# Fitting a nanobody to a Paenibacillus protein

Target, a ferric siderophore reductase C-terminal domain-containing protein: MDFLTLEQKYHIRREDPEHLICSIPAAELLERPNMQQFLELYGTRIHALEPAASAAYFSGWLGYAAFAQQYALSFHNQALDLSLSNFVVQLHVKESYTAISFKLVREAAQPAPAGEAERTAWLRRTLTELYGTTFRPLLEAASEAAGIEVGQLWGQFPTKLNYLMDDLLAEAEEHELRERIAEDYNRLRQELNGEVFGRAKNPLDVKIRWMEDLKDPDKRIRMKNACCLYYRTEGGFCCYTCPRLTEEQREERRTQARKTAIAQGS

Starting nanobody: QVQLVETGGGLVQAGGSLRLSCATSGFTLSKNIVGWYRQAPGKERELVASIFIGGSTYYADSVKGRFTISRDNAKNTISLEMNSLKPDDTAVYYCNILQVSRGGRQNWGQGTQVTVSS

Structure prediction before any mutation:
């Protein structure tokens, strides 16, 4: 298990970060007043205009922890213990911004079984437990504490996971490893039933909407699956990839950005 | 029916110490979030320290390492031990209990003045 990567890319830690603001066991965040207080503390740091913005950002950070398990399962054939009893959610200052990290109480990892059928069952069980007993309760608690629909919180995961998957596939040098990474991710997205997430449909099984890049008309990028609610922070606005923008608004953004790029690039 | 009464404020020289106490009635402290806020003249009220349900603590950056929040469930008291006091700590300090309910209800004391002279 590569804890340097877990810390640097996925915010899974073994030690307290510098400039710690708040540290609370994940299971304690299931208490609605605790979640409310945590989201208010975080909201103050990100200048949230309402708790819904804090909850959306928090969900995005949980996406890192979710991908840490995907990384461990596919890259190392090991399952992290990300049960609510085994990690602490930590709010801290990193340079000029406030970050969220997940500190393990115990460094426990379960190796994959040797047989292919047994590995497939182990993978499905591990992911079912992770999303059904760790992330679902946390997102439901955040939804209730912030007054935001839980579907909008689940909606933060596909964008985060897809970006992190692109990075992981770019690092995988061997064809067999790349195939395992892609196959395990497809099992997560397509084979877990919506009931695991408390939803009618698996919220990770979404169609990617491709759009024209801001600056390069020949490049296509992913639209965000759900708005991150940056426009609900002081000075915030809908980003170029936000699904809330109309195509007219996107064209205006492209026109302006390409004017600026020409002026600077001449 | 519910009450929070702060005591222990006063005038102290920089570098000194004070212990604030909050007598509470009508609450089960272990089932609620408890905290101390402060408000300096011309500034907004800020959270100084709190104890979450389950016992995890929070401290504002400006007081971390110098202040300690505690609660005594048997005596129904919430305390704030303040050490290495600075003139910037001058404020009215308020005890607070956030009750368990949807959206959370805050209950405030009347406040106690802390003045730190240079």
């Amino acid at each position: 298990m590569d804890f340097l990567t877990l810390e640097q890319k996925y915010h899974i830690r073994r030690e307290d970060p510098e400039h710690l603001i708040c540290s609370i066991p994940a299971a304690e965040l299931l208490e609605r007043p605790n979640m409310q207080q945590f989201l208010e503390l975080y909201g103050t740091r990100i200048h949230a205009l309402e708790p819904a913005a804090s909850a959306a950002y928090f969900s995005g950070w949980l996406g890192y922890a979710a991908f840490a398990q995907q990384y461990a399962l596919s890259f190392h054939n090991q399952a992290l213990d990300l049960s609510l009893s085994n990690f602490v959610v930590q709010l801290h200052v990193k340079e000029s911004y406030t970050a969220i990290s997940f500190k393990l109480v115990r460094e426990a990892a379960q190796p994959a079984p040797a047989g292919e059928a047994e590995r497939t069952a182990w993978l499905r069980r591990t992911l079912t437990e992770l999303y059904g007993t760790t992330f679902r309760p946390l997102l439901e608690a955040a939804s209730e504490a912030a007054g935001i629909e839980v579907g909008q919180l689940w909606g933060q995961f596909p964008t985060k996971l897809n970006y992190l998957m692109d990075d992981l596939l770019a690092e995988a040098e061997e064809h067999e490893l790349r195939e395992r990474i892609a196959e395990d991710y497809n099992r997560l997205r397509q084979e877990l039933n919506g009931e695991v997430f408390g939803r009618a449909k698996n919220p990770l099984d979404v169609k990617i909407r491709w759009m024209e890049d801001l600056k390069d008309p020949d490049k296509r990028i992913r639209m965000k699956n759900a708005c991150c609610l940056y426009y609900r922070t002081e000075g915030g606005f809908c980003c170029y990839t936000c699904p809330r923008l109309t195509e007219e608004q996107r064209e205006e953004r492209r026109t302006q950005a390409r004017k600026t790029a020409i002026a600077q690039g001449s | 029916q519910v009450q929070l009464v702060e005591t222990g404020g006063g005038l102290v020289q920089a570098g000194g110490s004070l212990r604030l106490s909050c007598a509470t009635s009508g609450f089960t402290l272990s089932k609620n979030i408890v905290g101390w806020y402060r408000q300096a003249p011309g500034k907004e009220r800020e959270l100084v320290a709190s104890i979450f349900i389950g016992g995890s603590t929070y401290y504002a950056d400006s007081v971390k390492g110098r202040f300690t929040i505690s609660r005594d469930n048997a005596k129904n008291t919430i305390s704030l031990e303040m050490n290495s006091l600075k003139p910037d700590d001058t404020a009215v300090y308020y005890c607070n209990i956030l009750q368990v309910s949807r959206g959370g209800r805050q209950n405030w004391g009347q406040g106690t003045q802390v003045t730190v002279s240079s």

The site combines a target strand, Ile21 to Pro25, with a helical surface offering nonpolar Pro33 and Leu41, polar Asn34, Gln36 and Gln37, and charged Glu40 and Arg45. All structures and outcomes here are computed, and none is measured.

Mutations are always in the nanobody, numbered sequentially along its chain, and the residues they contact are the target's. Each design is compared with the best so far, the working design.

## The loops over the helix

Problem: Ile33 in CDR1 rests on target Pro33 and Gln37. Can I33L be regarded as beneficial for engagement?

Solution: No, it is predicted to be inconsequential. Leucine grazes Cys22, Gln37 and Leu41, and new contacts from CDR2 may offset its looser fit. Isoleucine stays.

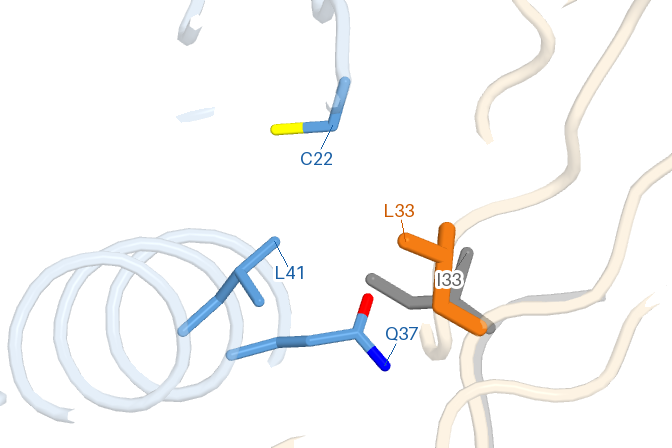
I33L, with the old side chain gray, the new one orange, and target Cys22, Gln37 and Leu41 blue. Each close-up shows one of several predicted models, with close polar atoms joined by dashes; some don't hold up in repeat predictions, and the text doesn't count them.

Problem: In CDR2, Phe52 lies against target Cys22, Ile24, Asn34 and Gln37, while Ile53 touches Pro33 and makes a backbone hydrogen bond to Asn34. Val100 in CDR3 also meets Pro33. How is binding affected by F52Q, I53S and V100I?

Solution: Negatively, in the prediction, and no reliable pose emerges. Two polar replacements probably cost hydrophobic packing.

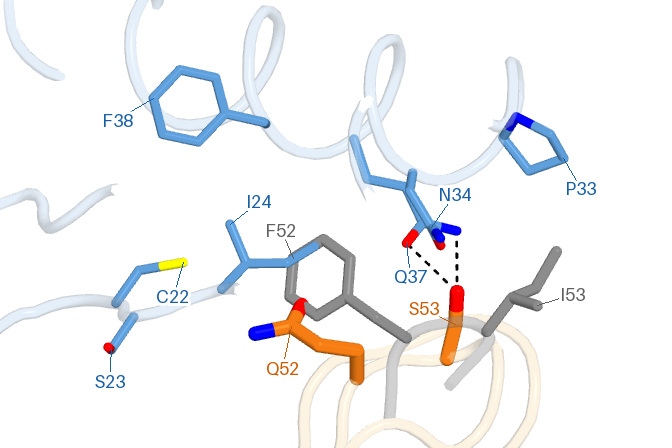
F52Q and I53S near target Ile24, Pro33, Asn34 and Gln37.

Problem: Suppose someone swaps in F52N and I53M at those same CDR2 positions, plus Q99V at one lacking steady contact. Is that an upgrade?

Solution: No, a large predicted downgrade. The nanobody cannot be placed with confidence, and the missing phenyl ring is again a suspect.

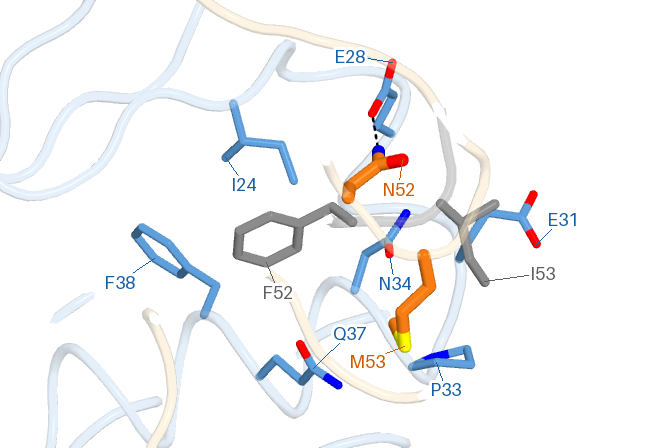
F52N and I53M near target Ile24, Pro33 and Asn34.

Problem: Arg102 in CDR3 has no lasting target partner. Can R102K be considered beneficial?

Solution: No, modelled binding is about the same. Lysine keeps the charge and finds no partner either. The starting sequence remains the working design.

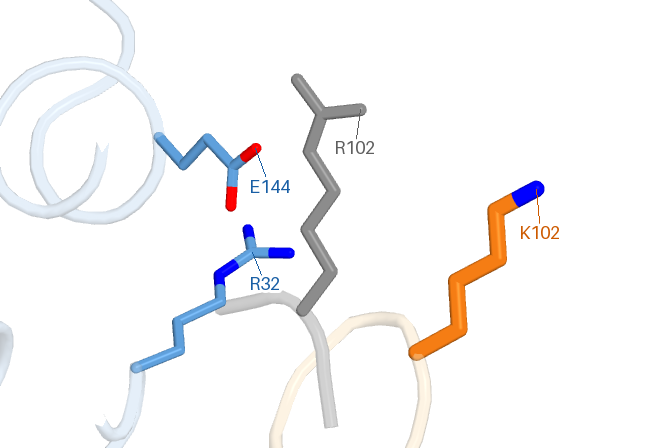
R102K with target Arg32 and Glu144.

Problem: Nanobody Ile33 still sits on target Pro33 and Gln37. How does I33S affect binding?

Solution: Positively, by a wide predicted margin, so I33S is carried forward. Serine keeps the Pro33 contact and hydrogen-bonds to Gln37. The pose shifts, and nanobody Ser56 trades its hydrogen bond with Glu28 for one with the Ser23 backbone. A small hydroxyl-bearing side chain likely suits the Gln37 amide better than a branched hydrocarbon does.

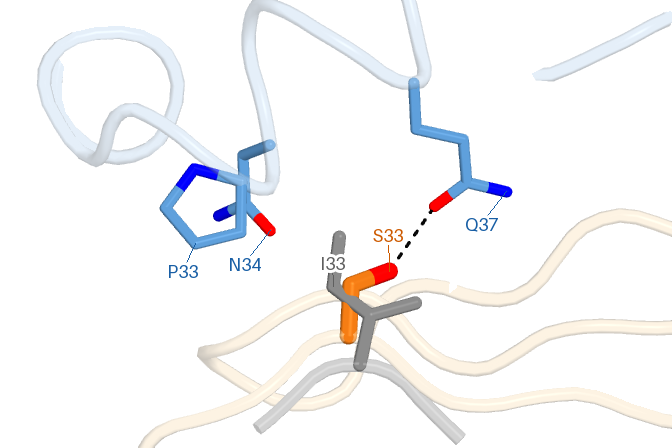
I33S beside target Pro33, Asn34 and Gln37.

## Around CDR2 and the strand

Problem: Nanobody Tyr59 makes no steady target contact. Would swapping in Y59I be an upgrade?

Solution: No, a computed downgrade. Isoleucine also stays clear of the target. Nanobody Ser101 gains a hydrogen bond to Glu40, but Ser33 loses its packing against target Pro33, as does Ile53 against Asn34, suggesting an indirect effect on the loops.

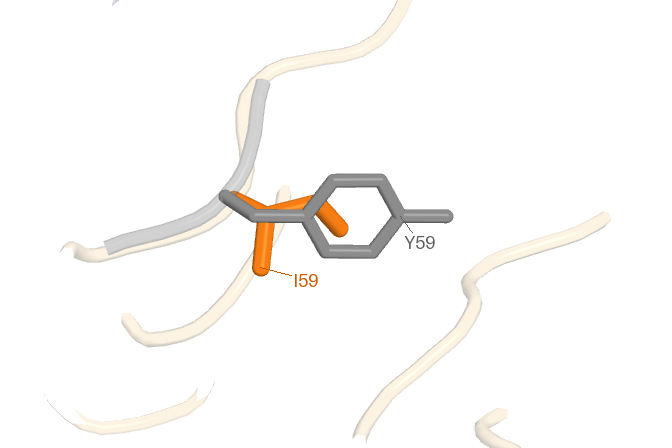
Y59I, with no target residue near enough to draw.

Problem: Nanobody Phe52 now covers Ile24, Asn34 and Gln37, Leu98 touches Gln37, and Arg105 forms a salt bridge with Glu40. Can F52V, L98F and R105N together be called beneficial?

Solution: No, they are predicted to be highly detrimental. In a different pose, valine meets Ile24 and Glu28, the new phenylalanine reaches Gln37, Glu40 and Leu41, and asparagine has no steady partner. The smaller residue at 52 or the lost salt bridge could be responsible.

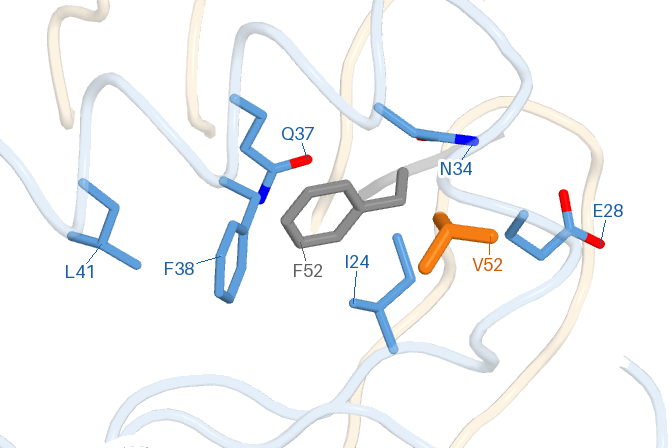
F52V among target Ile24, Glu28, Asn34 and Gln37.

Problem: Nanobody Ser56 touches Ile24 and hydrogen-bonds to the Ser23 backbone. How is binding affected by S56F?

Solution: Very negatively, as computed, leaving the pose uncertain. Phenylalanine lacks the hydroxyl and probably crowds the strand.

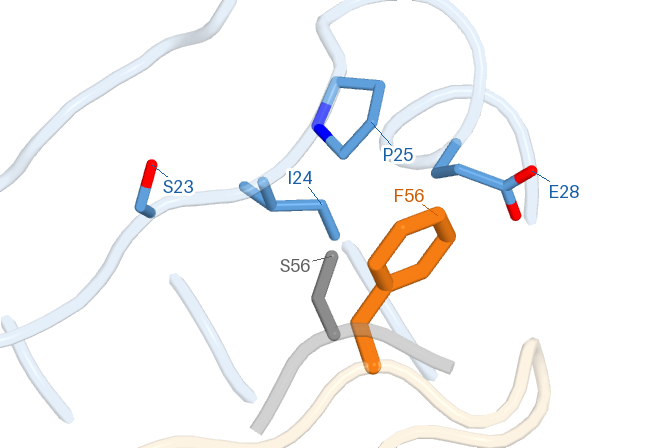
S56F beside target Ser23, Ile24, Pro25 and Glu28.

Problem: Nanobody Tyr58 lies over Ile21, Cys22 and Leu41, while Phe52 and Leu98 share target Gln37. Suppose we introduce F52H, Y58R and L98V. Is that an upgrade?

Solution: No, a steep predicted downgrade, with no dependable pose. Histidine and arginine may be too polar for this patch, though the three effects cannot be separated.

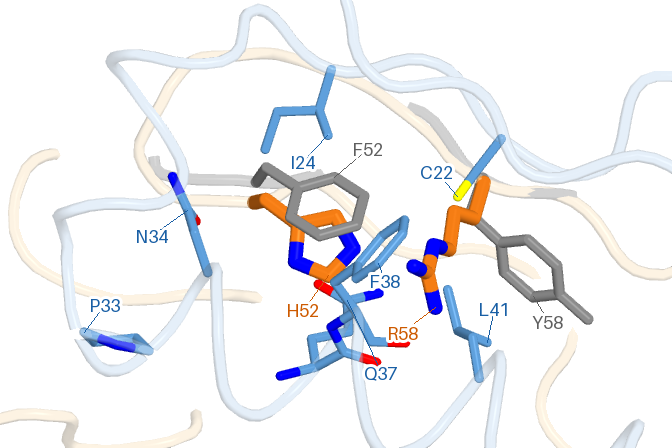
F52H and Y58R, laid onto the working design's pose, near target Cys22, Ile24 and Leu41.

## The surface around target Gln37

Problem: Nanobody Ser33 contacts target Pro33 and Gln37, Gly54 brushes Glu28, and Leu98 leans on Gln37. Can S33W, G54V and L98M be regarded as beneficial?

Solution: No, they are strongly detrimental to predicted binding. Tryptophan spreads over Cys22, Ile24, Asn34, Gln37 and Phe38, valine meets Glu31, and methionine reaches Gln37 and Leu41. These contacts belong to a different pose, so the added bulk may prevent the earlier fit.

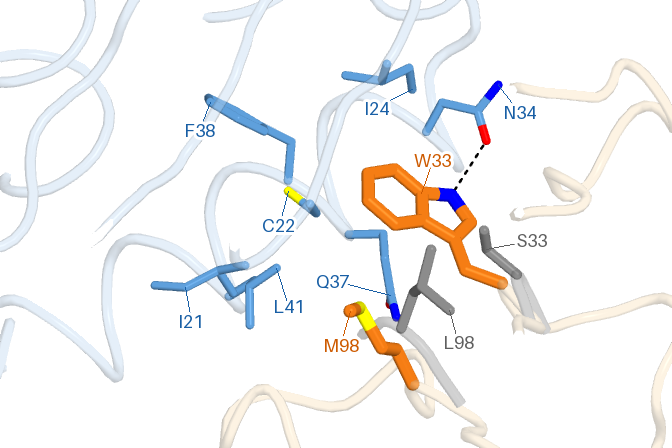
S33W and L98M, with the old nanobody laid onto the new pose, near target Asn34, Gln37 and Leu41.

Problem: Nanobody Leu98 touches only Gln37. How does L98F alone affect binding?

Solution: Positively, in the prediction, and it joins the working design. The ring spans Gln37 and Glu40, plausibly covering more of the helix. The earlier loss with L98F therefore probably depends on F52V, R105N or both.

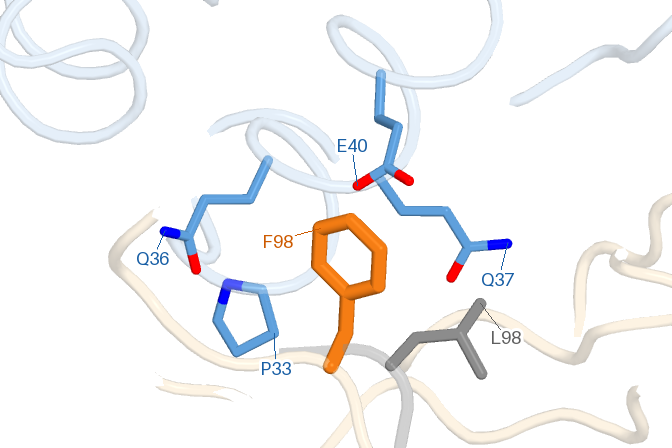
L98F beside target Gln36, Gln37 and Glu40.

Problem: Nanobody Ser33 hydrogen-bonds to Gln37. Suppose S33I restores the original residue. Would that be an upgrade now?

Solution: No, a major modelled downgrade, without a trustworthy pose. Isoleucine's side chain cannot make that bond, supporting the case for something small and polar here.

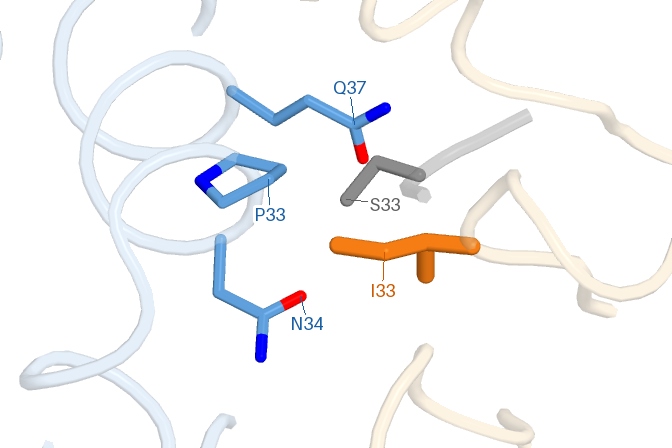
S33I near target Pro33, Asn34 and Gln37.

Problem: Nanobody Ser50 also hydrogen-bonds to Gln37, Phe52 covers Ile24, Asn34 and Gln37, and Tyr58 covers Ile21, Cys22 and Leu41. Can S50T, F52A and Y58F count as beneficial?

Solution: No, they are expected to be very detrimental, and the placement is unresolved. Cutting phenylalanine down to alanine is the most drastic change and the likeliest cause, although it is not tested alone.

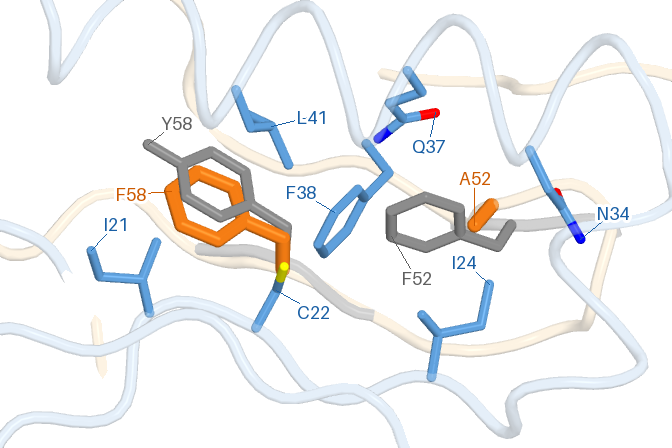
Y58F and F52A, laid onto the working design's pose, near target Ile21, Ile24 and Leu41.

Problem: In CDR3, Phe98 touches Gln37 and Glu40, Val100 touches Gln36, and Arg102 has no steady partner. How is binding affected by F98R, V100S and R102S?

Solution: Positively, as modelled, and all three are kept. Arg98 lies along Pro33 and Gln37 and forms a salt bridge with Glu40. Ser100 meets Pro33, while Ser102 remains unengaged. Nanobody Gly103 gains a backbone hydrogen bond to Gln36, and Phe52 regains Cys22. Charge pairing is a plausible explanation, but no single mutation can take the credit.

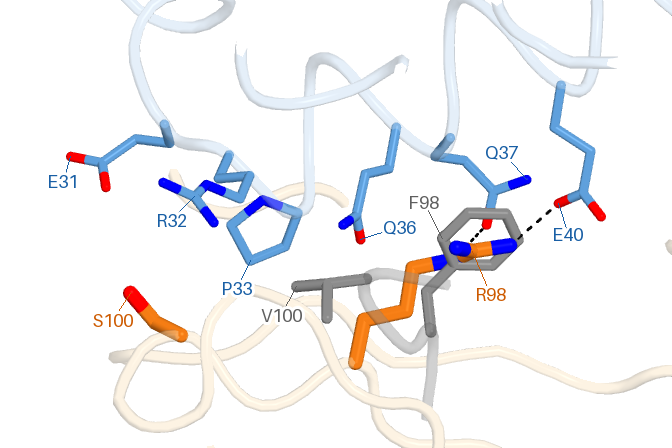
F98R and V100S near target Pro33, Gln36, Gln37 and Glu40.

## The whole interface

The best design overall: QVQLVETGGGLVQAGGSLRLSCATSGFTLSKNSVGWYRQAPGKERELVASIFIGGSTYYADSVKGRFTISRDNAKNTISLEMNSLKPDDTAVYYCNIRQSSSGGRQNWGQGTQVTVSS

It carries I33S, L98R, V100S and R102S, and is predicted to bind far better than the start, with a confidently modelled interface.

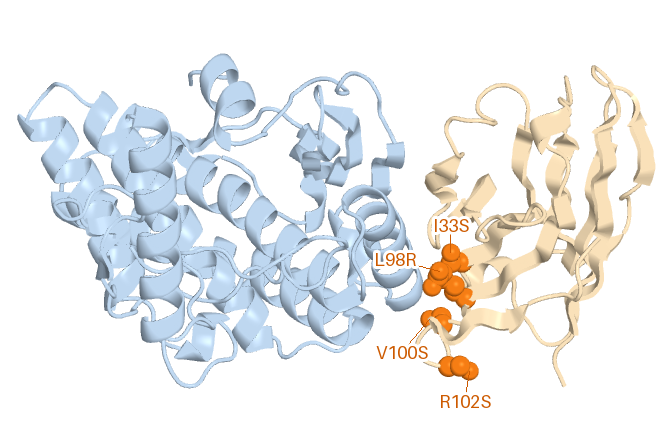
The whole complex, with the target pale blue, the nanobody pale orange and the mutated side chains as orange spheres.

The predictions favor hydrophobic CDR2 residues, with Phe52 and Tyr58 bridging strand and helix and Ile53 against target Pro33, although these positions change only in combinations. They favor small polar side chains at nanobody positions 33 and 56, and one at 98 that covers target Gln37 and reaches Glu40, such as phenylalanine or, alongside Ser100 and Ser102, arginine.

Unmutated framework residues complete the modelled interface: Tyr37 hydrogen-bonds to target Glu40, Leu47 rests on Gln37 and Leu41, Asp61 pairs with Arg45, and Lys64 bonds to the Leu20 backbone.

The predictions argue against smaller or more polar replacements for nanobody Phe52, against hydrophobic bulk at 33 or 56, and against assuming that a residue without target contacts, such as Tyr59, is free to change.